# Nanobody variants against a RidA family protein

The site on this RidA family protein, from the Terrabacteria group, consists mostly of loops. Prolines and small hydrophobic residues lie among exposed backbone groups and charged side chains, so a binder has to cover nonpolar surface while compensating polar groups for the water they lose. All structures and outcomes here were computed, not measured, and may be mistaken.

Target sequence: MAKKVIMVPTALPGVPYSPAIKAGDYIFVSGQVGHVDSQGNKLEGVEAQTKQVLDNMKRVLEAAGASMDDVVKATVFLVKAEDFSKMNEVYKTYFTRDLPARSTVIVAALARPEIVVEIEGIAYRS

Starting nanobody: QVQLVESGGGLVQPGGSLRLSCAASGFTFSDSIMTWVRQAPGKGPEWIATIISDGKTYYDDSTKGRFTISRDNAKNTLYLQMTSLKPEDTALYYCAKAYDDLGYVYVFDYEYRGPGTQVTVSS

Each variant was made from the working design, the best-ranked sequence at that point. All edits were in the nanobody's binding loops (CDRs).

## G103Y

When G103Y was introduced in CDR3, the predicted complex was about as tight as before. The residue's backbone still hydrogen-bonded to target Y17, and the new ring lay against target A111. That extra contact brought no clear benefit, and glycine stayed.

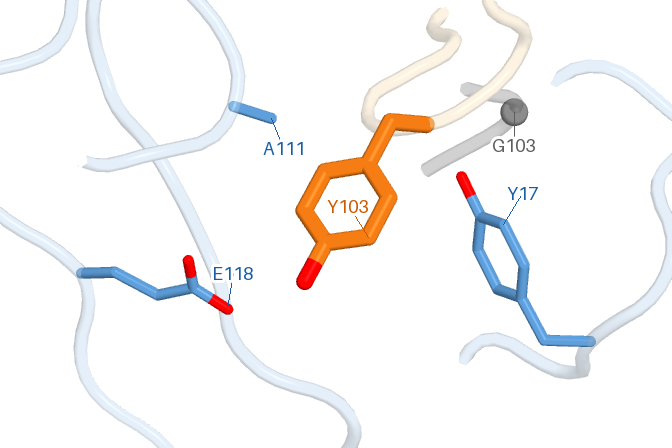
G103Y near target Y17, A111 and E118, with the old residue in gray, the new side chain in orange and target residues in blue. Each close-up shows one of several predicted models, with close polar atoms joined by dashes; only those that persist from model to model count as bonds in the text.

## Y106T and D109M

Y106T with D109M, both in CDR3, yielded a binder predicted to grip less firmly than the working design. Binder Y106 had touched target T10 and hydrogen-bonded to N56, while binder D109 had a hydrogen bond to target H35 and a salt bridge to R112. The variant could not be placed reliably and was dropped. Threonine's shorter reach or methionine's lack of charge could have been responsible.

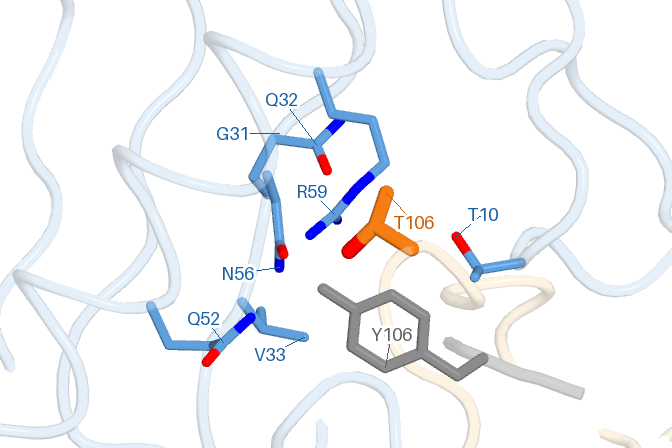
Y106T laid onto the earlier pose, near target T10, Q32 and N56.

## Y58T

The Y58T form gripped less tightly in the predictions and was set aside. This CDR2 tyrosine had rested on target P13 and G14, which offer a ring a fairly flat surface. No dependable pose emerged, but threonine was probably too small to cover that patch.

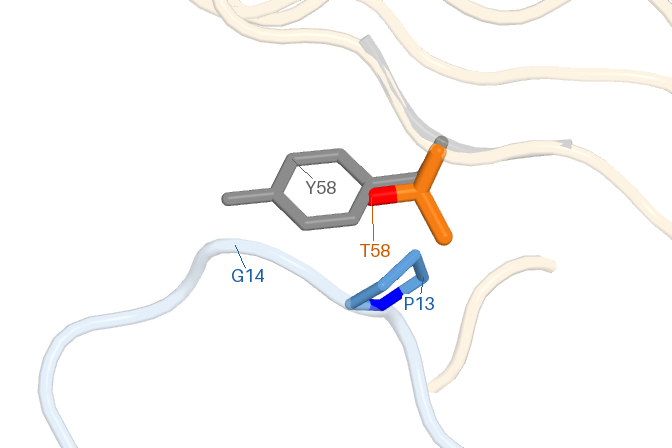
Y58T laid onto the earlier pose, beside target P13 and G14.

## Y106R

The Y106R variant's predicted affinity sank below that of the working design, so tyrosine stayed. Its binding geometry was uncertain. A long, charged side chain may have been ill suited to the space by target T10 and N56 that the neutral ring had occupied.

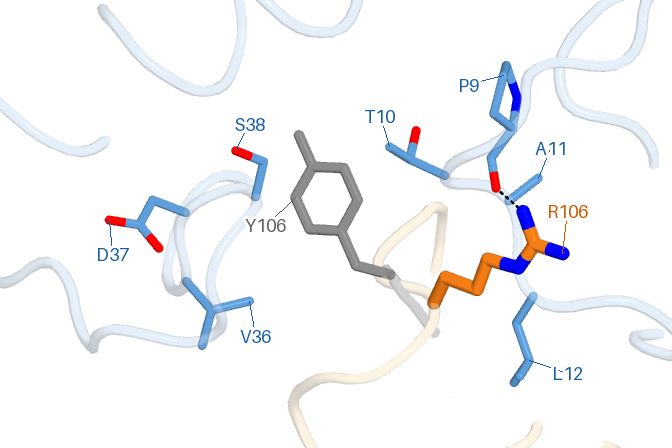
Y106R with target P9 to L12 and V36 to S38.

## Y106Q

With Y106Q, the modelled complex was about as tight as the working design's, and the edit was not kept. In a shifted pose, glutamine touched target V8, P19 and V60 and hydrogen-bonded to Q32 and the P19 backbone. Its own backbone bonded to target T10, which binder V107 let go. These exchanges may have balanced, suggesting that position 106 did not strictly need a ring.

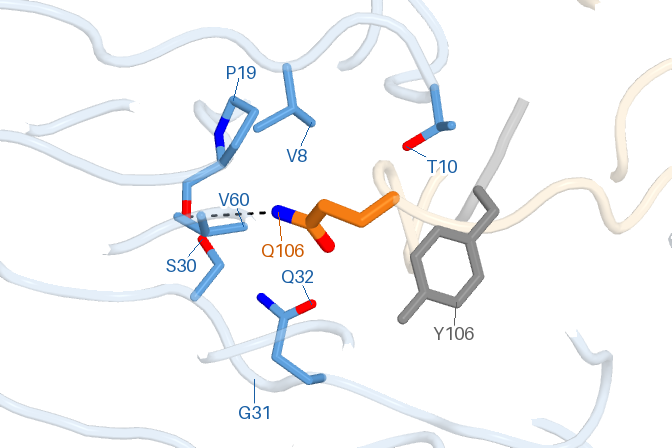
Y106Q among target V8, T10, P19, Q32 and V60.

## Y58S and D109Y

Y58S with D109Y yielded a binder expected to hold less firmly, and neither edit was kept. There was no trustworthy pose. Serine removed the ring over target P13 and G14, as threonine had, and tyrosine removed the charge paired with target R112. Either loss could have mattered.

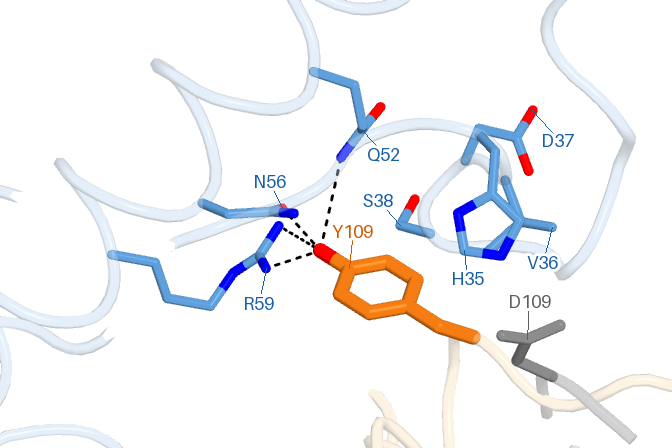
D109Y with target H35, V36, D37 and S38.

## V105N

The V105N form was predicted to grip more tightly and became the working design. In CDR3, valine had only grazed target A11 and L12. Asparagine settled against target L12 and V15, and its backbone hydrogen-bonded to the L12 backbone and to Y17. Because these bonds came from the main chain, asparagine may have helped by allowing a loop shape that branched valine disfavored.

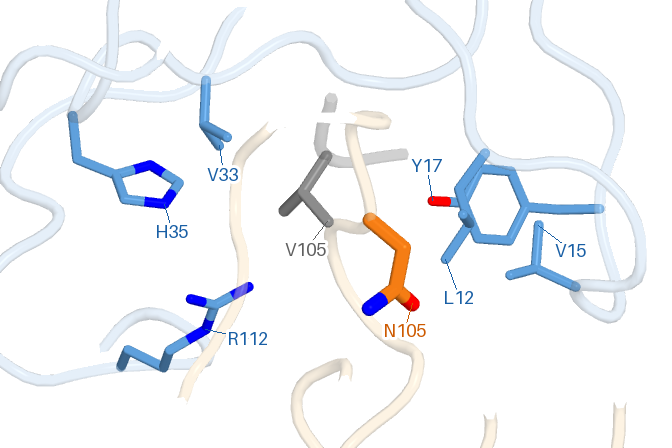
V105N beside target L12, V15 and Y17.

## V107R and F108L

With the CDR3 edits V107R and F108L, computed affinity rose above the working design's, and both were carried forward. Arginine kept valine's backbone pairing with target T10 and added hydrogen bonds to the backbone of P9 and A11. Binder L108 touched target Q39, as phenylalanine had. Arginine's ability to donate bonds to exposed carbonyls offers a plausible explanation, although neither edit was tested alone.

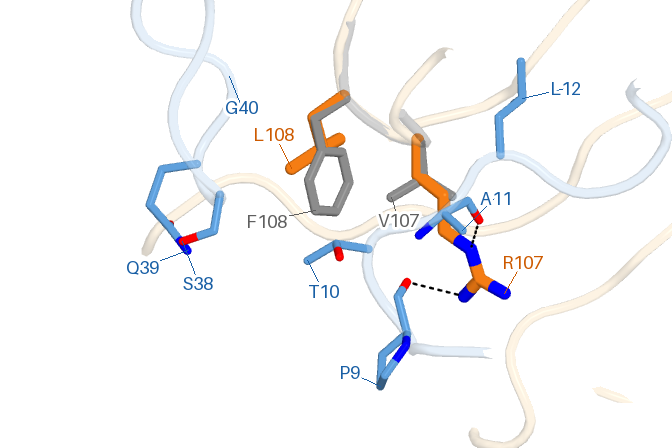
V107R and F108L with target P9 to L12 and S38 to G40.

## R107I and D109V

When R107I and D109V were introduced, the predicted complex was far weaker, and both were rejected. No reliable structure was obtained. These nonpolar side chains could reproduce neither arginine's hydrogen bonding nor aspartate's polar contacts with target H35 and R112, which probably accounted for the decline.

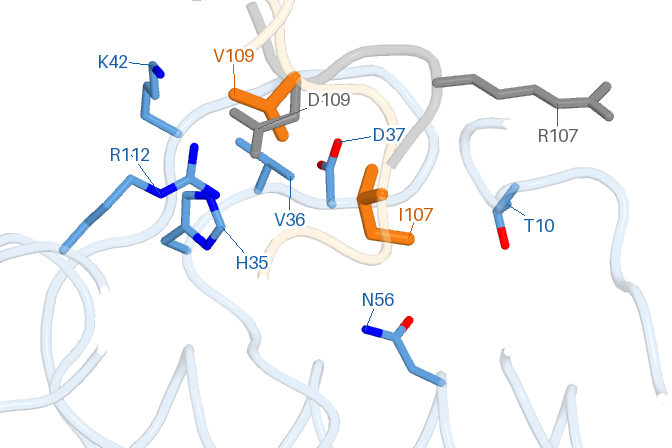
R107I and D109V laid onto the earlier pose, near target T10, H35 and R112.

## Y58R and D101L

Y58R with D101L yielded a binder predicted to grip far less firmly, and it was discarded. Its pose remained unresolved. The ring over target P13 and G14 was lost again, while binder D101, in CDR3, had only brushed target A111 and R112. Y58T had already implicated the ring, but removing a negative charge near target R112 may also have hurt.

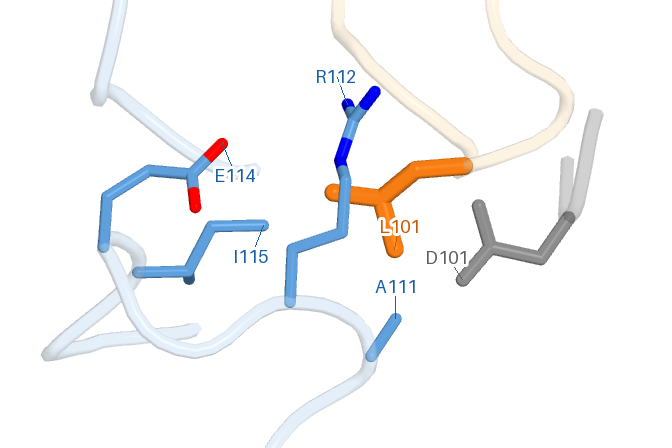
D101L laid onto the earlier pose, near target A111, R112, E114 and I115.

## I52L and Y106I

The form carrying I52L and Y106I had a far looser predicted grip and was not kept. Binder I52, in CDR2, had scarcely reached target G14, whereas binder Y106 had hydrogen-bonded to target Q32, N56 and the V33 backbone. Isoleucine's side chain cannot make such bonds, a plausible cause, though the paired edits and an uncertain pose left this open.

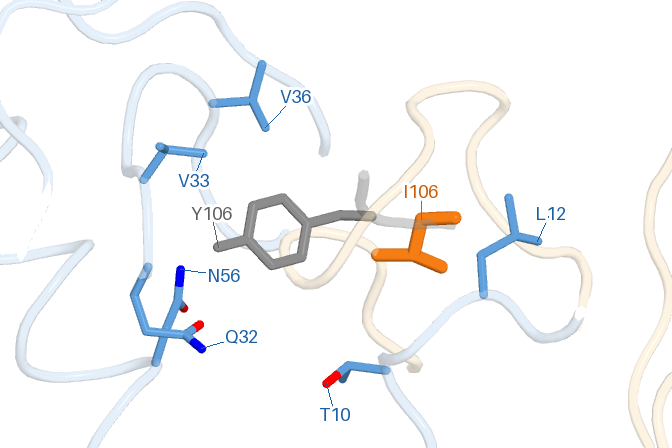
Y106I with target Q32, V33, V36 and N56.

## I52Y and L102F

Modelled affinity rose with I52Y and L102F, and this variant became the working design. Binder Y52 lay against target G14 and hydrogen-bonded to the P13 backbone. In CDR3, binder F102 covered target V15 and P16, where leucine had only skimmed V15 and Y17. Elsewhere, the backbone of binder Y110 gained a bond to target K42, and binder Y106 lost its bond to target N56. Both new rings may have improved the fit to the proline-rich loop, but their contributions could not be separated.

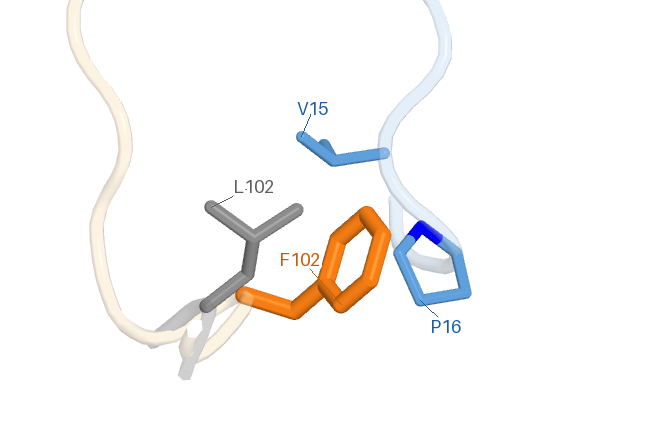
L102F beside target V15 and P16.

## Y52T and D109Y

When Y52T and D109Y were introduced, the computed complex was far weaker, and the working design stood. Threonine still touched target G14 but lost the bond to P13. Binder Y109 lay against target D37 and S38, giving up aspartate's bond to H35 and salt bridges to K42 and R112. The pose shifted, and binder F102 left target V15 and P16, suggesting that the lost polar contacts had helped to position the binder.

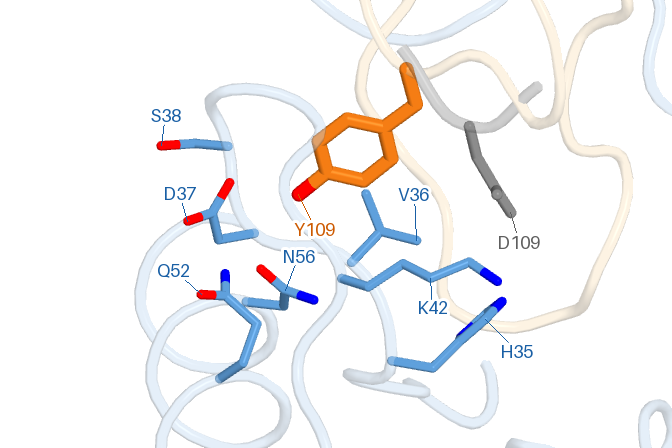
D109Y with target H35, D37, S38 and K42.

## Y52L and F102W

Y52L with F102W yielded a binder expected to grip less firmly, so neither was adopted. Tryptophan covered target V15 and P16, as phenylalanine had. Leucine touched target G14 without bonding to the P13 backbone, and binder Y110 lost its bond to target K42. The missing hydroxyl was a likely cause, though tryptophan's bulk could not be excluded.

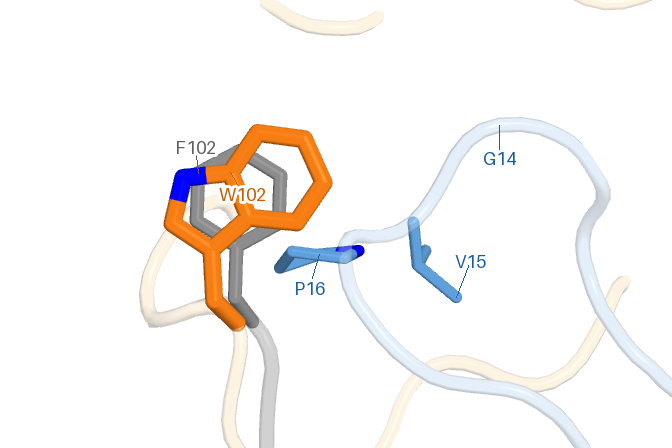
F102W beside target G14, V15 and P16.

## D101Y and D109E

The form with D101Y and D109E was predicted to grip less tightly and was not retained. Binder D101 had by now formed a salt bridge with target R112, which tyrosine traded for contact with target P16. Binder E109 kept its links to target H35, V36 and R112 but lost the salt bridge to K42. Poorer charge pairing may have outweighed the contacts gained, including one from binder Y99 to target E114.

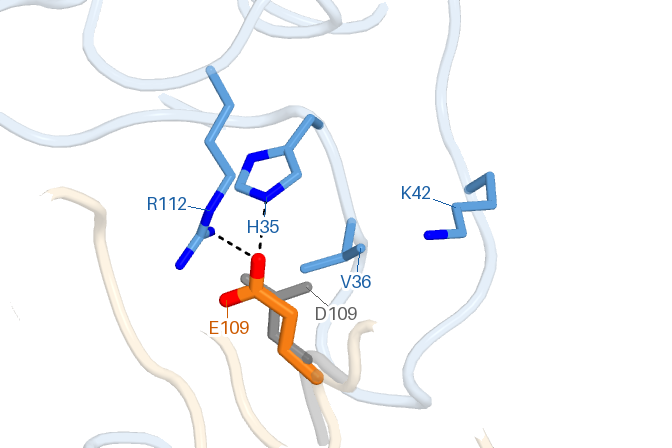
D109E with target H35, V36, K42 and R112.

## The design with I52Y, L102F, V105N, V107R and F108L

The best design carried these five edits. It ranked far above the start in predicted binding, and its interface was modelled with moderate confidence.

Final sequence: QVQLVESGGGLVQPGGSLRLSCAASGFTFSDSIMTWVRQAPGKGPEWIATIYSDGKTYYDDSTKGRFTISRDNAKNTLYLQMTSLKPEDTALYYCAKAYDDFGYNYRLDYEYRGPGTQVTVSS

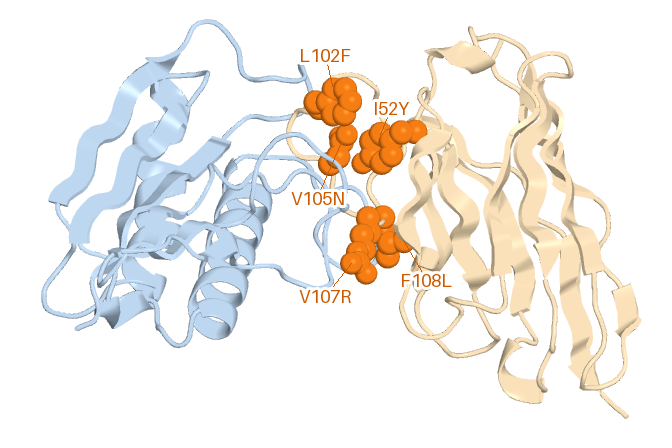
The whole final complex, with the target in pale blue, the binder in pale orange and side chains that differ from the start as orange spheres.

## What this target wants from a binder

The predictions favored a binder that followed the target loop from P9 to Y17, covering its nonpolar surface and bonding to its backbone. Single edits supported tyrosine at binder position 58 and asparagine at 105. Paired edits supported, less directly, tyrosine at 52, phenylalanine at 102 and arginine at 107, accompanied by leucine at 108.

Across the rest of the site, they favored aspartates at binder positions 101, facing target R112, and 109, facing target H35, K42 and R112. Every variant that replaced either fared worse, though each carried a second edit. Binder position 106 suited a neutral hydrogen-bonding side chain with some reach, either tyrosine or glutamine. Binder Y104 bonded to target E118 but was never varied.

The predictions argued against removing the rings at binder positions 52 and 58, neutralizing the aspartates, or placing short, purely nonpolar or positive side chains at 106. A ring at 103 added contact without a clear predicted gain.